Side-chain replacements in a nanobody against a DM2 domain-containing protein

The target was a DM2 domain-containing protein from Mesangiospermae: MSSSTTRPKLGPQEGPLLPQSQHHRLQNHLWLDHRAFSKVAPVSPALRKFLGAPESSRTDAVKKIWEYIKLHNLQNPADKREIYCDEKLKTIFNGKDKVGFLEIGKLLSAHFVKTD

The starting nanobody, numbered sequentially rather than by an antibody scheme, was: QVQLVESGGGLVQAGGSLRLSCAASGATSDLNLMTWFRQAPGKEREFVAAVRLFDGDTTYLPSVKGRFTISRDNAKNTVYLQMSSLKPEDTAVYYCGGYGIGGSPSSPYGEYWGQGTQVTVSS

Nothing was measured in the laboratory; all structures and effects on binding were computed predictions.

1. The first mutant carried F54W in CDR2, where the phenylalanine lay against target K63 and W66. The replacement yielded a binder predicted to grip the target far less firmly than the starting sequence. No reliable binding mode emerged, so it can only be inferred that the indole was too large for this site.

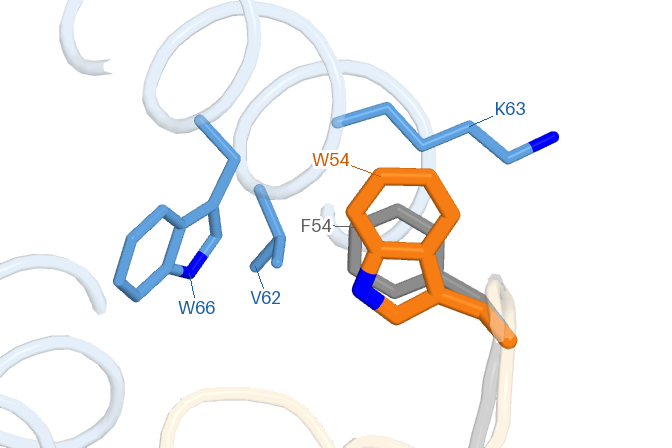
Binder F54W beside target V62, K63 and W66, with the old side chain gray, the new one orange and target residues blue. Dashes in these pictures mark polar contacts in a single prediction; the text follows the consensus of the predictions, so the two can differ.

2. F54Q+P105Y exchanged the same ring for an amide and replaced a CDR3 proline that had no lasting target contact. The modelled interface bound far worse, and the nanobody could not be placed with confidence. Loss of aromatic packing on target W66 was a plausible cause, though the change in CDR3 could equally have contributed.

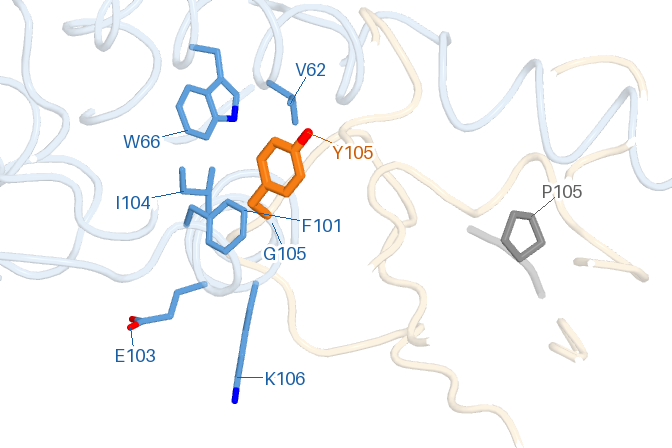
Binder P105Y, with target residues including V62, W66, F101 and K106.

3. G103S added a small side chain at a CDR3 position with no regular partner on the target. Predicted binding was far worse than that of the parent sequence. The complex had no dependable geometry, and the contacts offered no explanation.

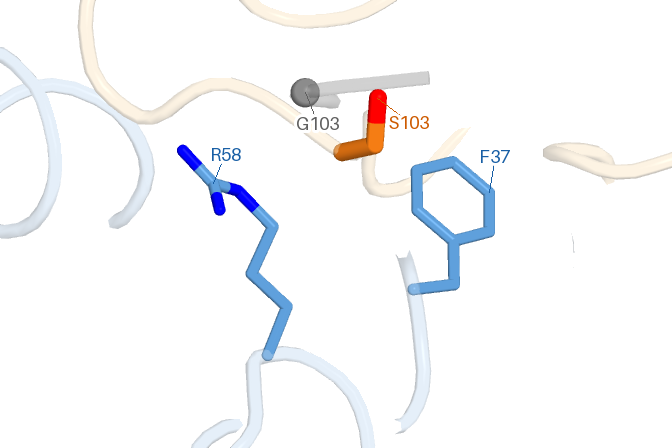
Binder G103S near target F37 and R58.

4. S106Y put a large aromatic in place of a CDR3 serine that also lacked a steady contact. The resulting binder was expected to hold the target far less firmly. Its placement was uncertain and the cause unclear; the starting sequence remained the parent.

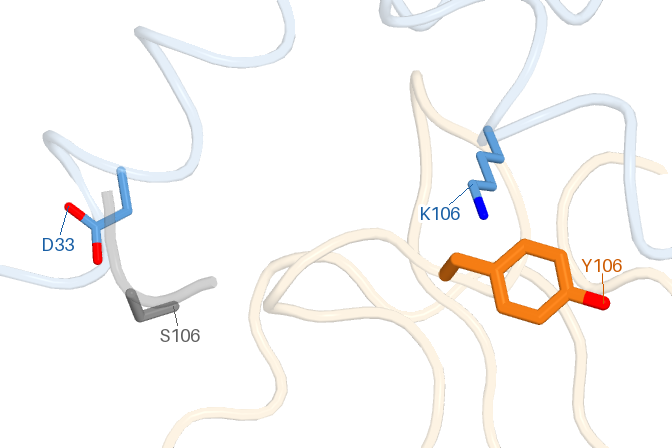
Binder S106Y near target D33 and K106.

5. R52S shortened a CDR2 arginine that rested on target W66, close to the like charge of target K70. The computed interface bound about as well as before, and the replacement was not kept. The nanobody shifted, and its S52 made no persistent contact. Relief of charge repulsion may have offset the lost packing.

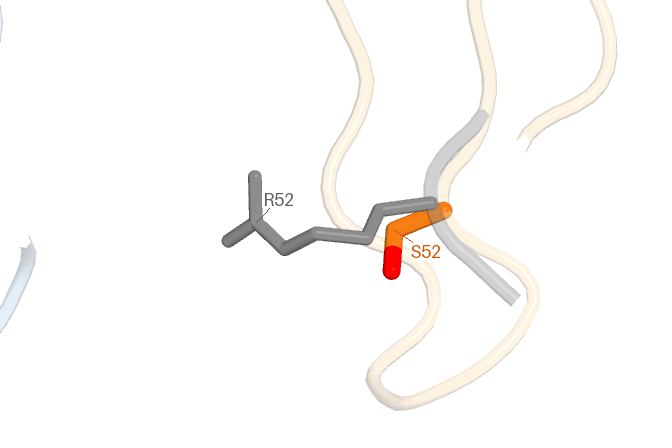
The R52S replacement in the binder.

6. Y99F+G103E removed the hydroxyl from a CDR3 tyrosine lying on target L102 and put an acid in place of the unengaged glycine. Predicted binding was better, and this mutant became the parent sequence. In a shifted pose, F99 still covered target L102, while E103 lay against target R58. A carboxylate could suit that basic neighbour in a way the earlier serine could not, but neither replacement was tested alone.

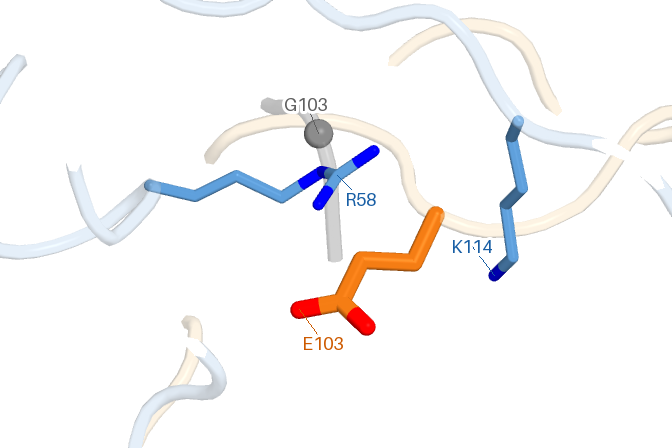
Binder G103E with target R58 and K114.

7. L33F enlarged a CDR1 leucine that touched target F101. It yielded a binder predicted to grip more firmly than the parent sequence, and was carried forward. F33 reached target W66 and L102 as well as F101, suggesting that the broad ring filled this hydrophobic patch more completely. As the pose adjusted, binder T35 met target L102 and binder N74 met target N28.

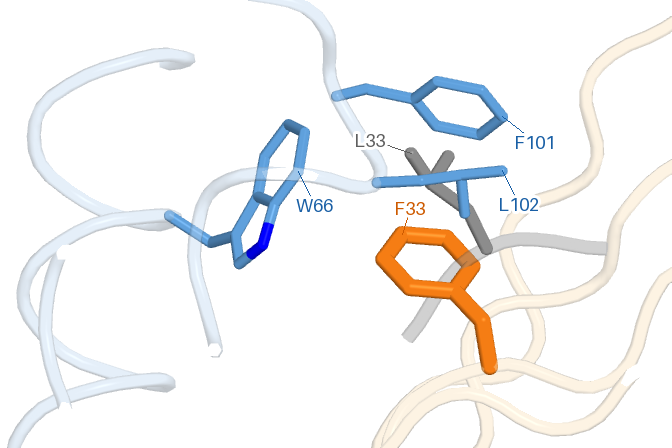
Binder L33F among target W66, F101 and L102.

8. A50H replaced a CDR2 alanine whose methyl group sat against target F101. For this mutant the modelled interface bound far worse, and no trustworthy pose was found. A larger, polar imidazole was probably hard to accommodate where binder F33 and F47 already flanked the same target ring.

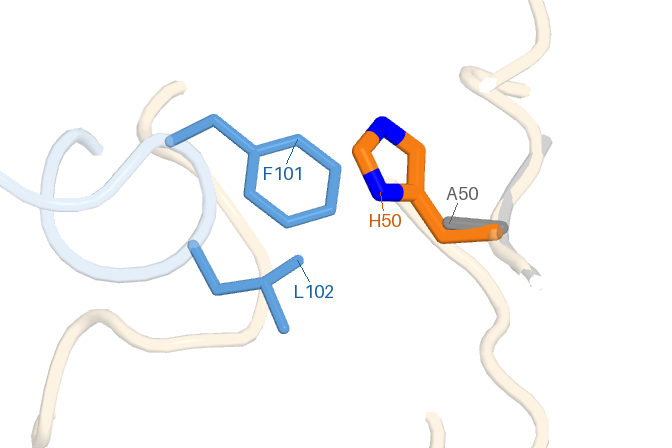
Binder A50H beside target F101 and L102.

9. F33Y+Y109D added a hydroxyl to the ring spanning target W66, F101 and L102, and replaced a CDR3 tyrosine that leaned on target K106. Predicted binding was on par with that of the parent sequence, which was retained. Y33 kept all three partners, whereas D109 only grazed target T6 and K106. The nanobody sat differently, so the tie did not establish that either replacement was harmless alone.

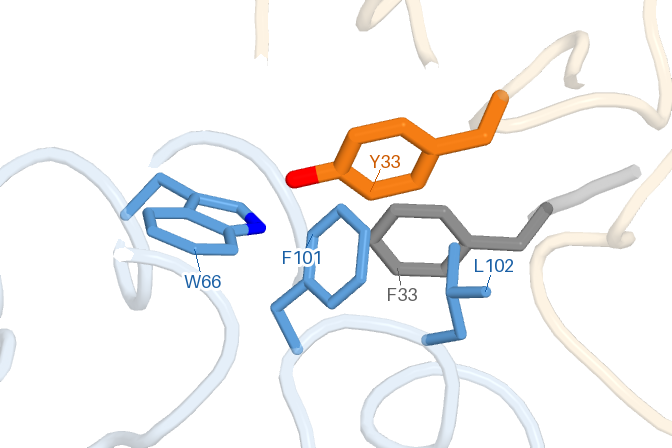
Binder F33Y among target W66, F101 and L102.

10. L31D introduced a charge at a CDR1 leucine with no stable target contact. The binder it produced was computed to grip far less firmly. D31 found no partner either, but the pose moved: binder N77 gained target L30, while binder N74 left target N28 and binder P108 lost a backbone hydrogen bond to target S109. The leucine may have helped to shape its loop.

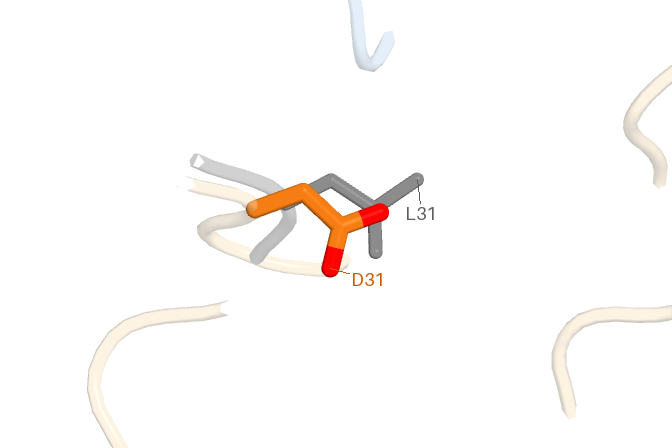
The L31D replacement in the binder.

11. D55E lengthened a CDR2 aspartate that formed a salt bridge with target K70 in the parent sequence. The interface was predicted to bind far worse, with no well-defined arrangement of the partners. Since the charge was conserved, the likelier cause was the extra methylene, which could have misplaced the carboxylate or disturbed the loop.

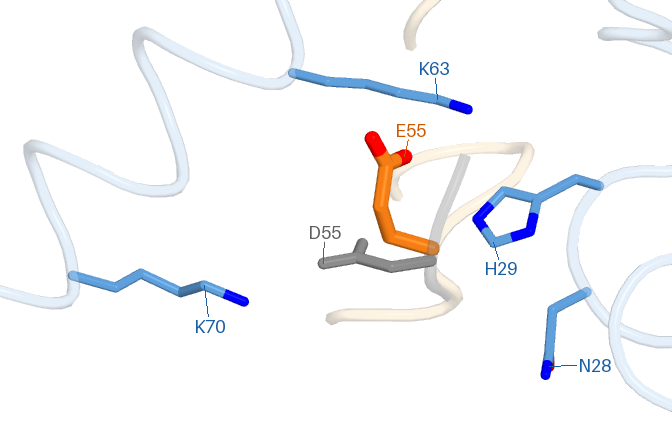
Binder D55E with target N28, H29, K63 and K70.

12. L53I+F99A altered a CDR2 leucine in contact with target W31 and removed the CDR3 ring from target L102. Modelled binding was far worse than that of the parent sequence. I53 had no steady contact, and A99 scarcely reached L102. In the shifted complex binder F37 also lost L102, although binder I101 picked up target F37. Poorer hydrophobic packing at either site could have been responsible.

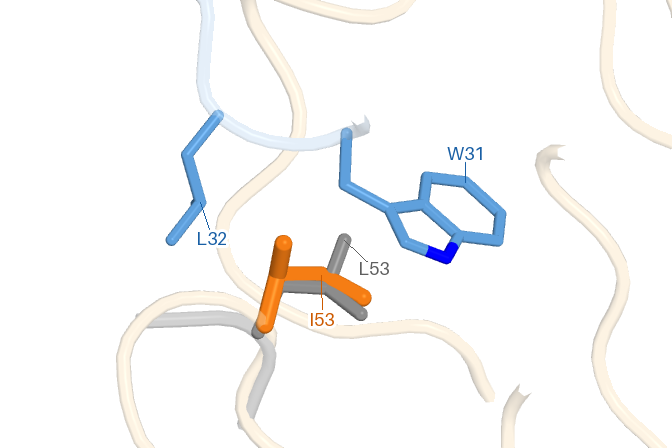
Binder L53I beside target W31 and L32.

13. R52V+D55W replaced two charged CDR2 residues, the arginine on target W66 and the aspartate paired with target K70. The pair yielded a binder expected to grip far less firmly, and its position was unresolved. Because serine had been tolerated at 52 and even glutamate was not at 55, suspicion fell on D55W, though valine was never tested alone.

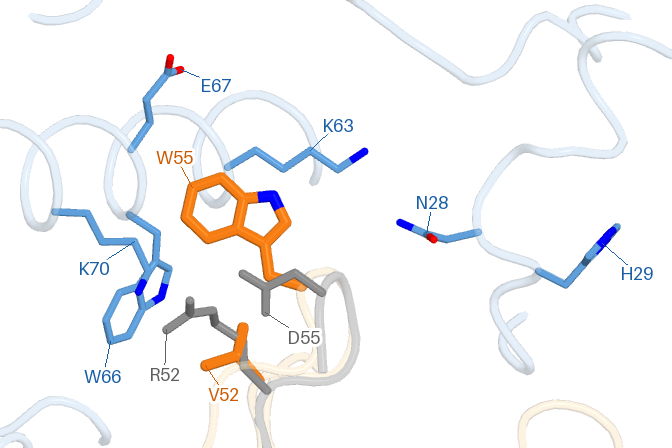
Binder R52V+D55W, with target residues including K63, W66, E67 and K70.

14. N32E placed a longer, acidic side chain at a CDR1 position touching target V62. The computed interface bound better, and the mutant became the parent sequence. E32 kept V62 and formed a hydrogen bond to target W66, probably because it could reach the indole NH. With the accompanying shift, binder I101 met target T59, and binder E103 gained packing on target S38 and a hydrogen bond to the target R58 backbone. The contacts of binder N74 with target N28 and binder P108 with target S109 were lost.

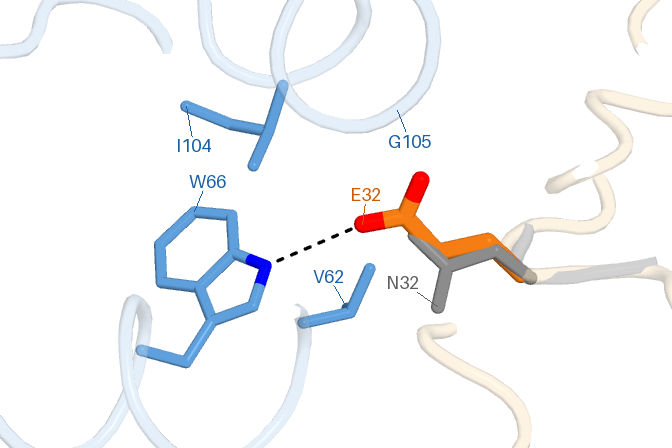
Binder N32E with target V62, W66, I104 and G105.

15. F33A+E103G removed the ring spanning target W66, F101 and L102, along with the glutamate that hydrogen-bonded to target S38, T59 and the backbone of R58 and T59. Predicted binding fell far below that of the parent sequence. A33 only brushed target L102, and G103 only brushed target R58 and S109. The pose shifted, and binder S29 and G102 lost their backbone hydrogen bonds to target H34 and R58. Both side chains had probably served as anchors, but their shares could not be separated.

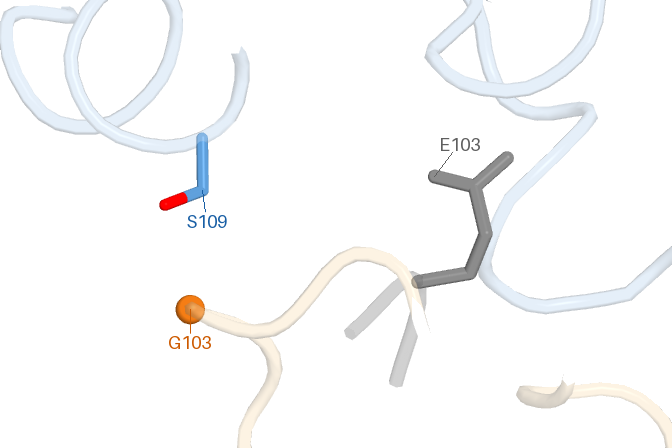
Binder E103G with target S109.

16. R52P+T59A changed the CDR2 arginine on target W66 and a binder threonine lying against target K80 and F101. This yielded a binder modelled to grip far less firmly, with no credible pose. Proline may have distorted the backbone where serine had not, and alanine may have given up useful packing.

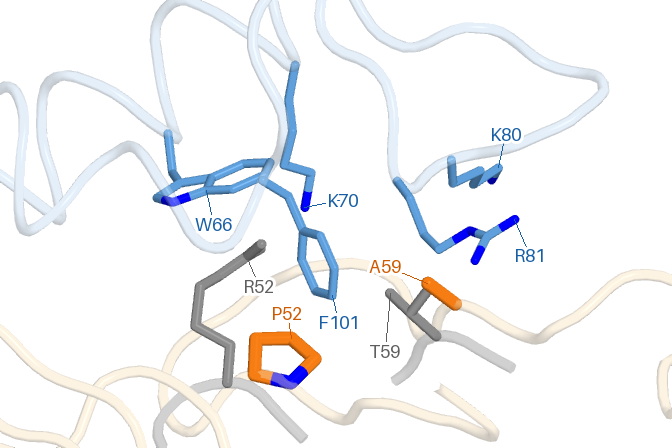
Binder R52P+T59A with target W66, K70, K80, R81 and F101.

17. F33Y+F99P altered two rings that shared target L102, the first also touching target W66 and F101. The predicted interface bound far worse. P99 still touched L102, but Y33 lost W66, and the shift cost the contacts of binder S29 with target H34 and binder Y109 with target G105. Tyrosine had been tolerated in mutant 9, making proline the likelier cause, although that sequence had differed elsewhere.

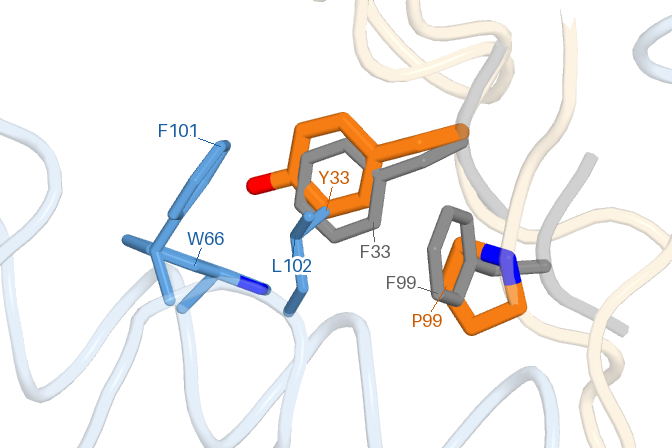
Binder F33Y+F99P with target W66, F101 and L102.

18. T35L enlarged a CDR1 threonine that abutted target L102. Computed binding was worse than that of the parent sequence, which was kept. L35 still touched L102, but the pose moved, separating binder F37 from that residue, binder T59 from target F101 and binder S29 from target H34. The added bulk seemed to displace neighbouring contacts.

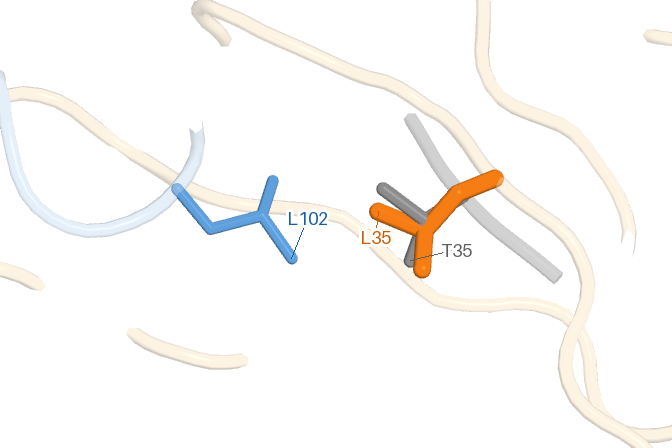
Binder T35L beside target L102.

The best design was mutant 14, which carried N32E+L33F+Y99F+G103E and was predicted, with a confidently modelled interface, to bind far better than the start: QVQLVESGGGLVQAGGSLRLSCAASGATSDLEFMTWFRQAPGKEREFVAAVRLFDGDTTYLPSVKGRFTISRDNAKNTVYLQMSSLKPEDTAVYYCGGFGIGESPSSPYGEYWGQGTQVTVSS

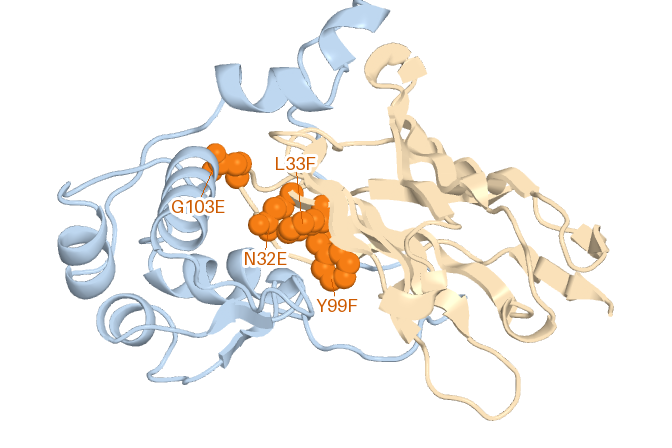
The final complex, with the target pale blue, the binder pale orange and the side chains of N32E+L33F+Y99F+G103E as orange spheres.

The predictions favored a binder that covered the hydrophobic patch of target W66, F101 and L102 with aromatic rings. Binder F33 spanned all three, supported by F54 on W66, F47 on F101, and F37 and F99 on L102. Between the rings, the small side chains of binder T35 and A50 fared better than the larger ones tried.

Around that core, the predictions favored acids of suitable length: binder E32 at target W66, and binder E103, gained together with F99, at target S38, R58 and T59. Binder D57 paired with target K80 but was never varied, and aspartate was preferred to glutamate at binder position 55.

They argued against adding bulk at binder positions 35, 50 and 54, and, on the evidence of double replacements only, against stripping the rings from 33 and 99 or putting proline at 52 or 99. Nor did a lack of target contact make a loop position free to change, since L31D, G103S and S106Y each sharply weakened predicted binding.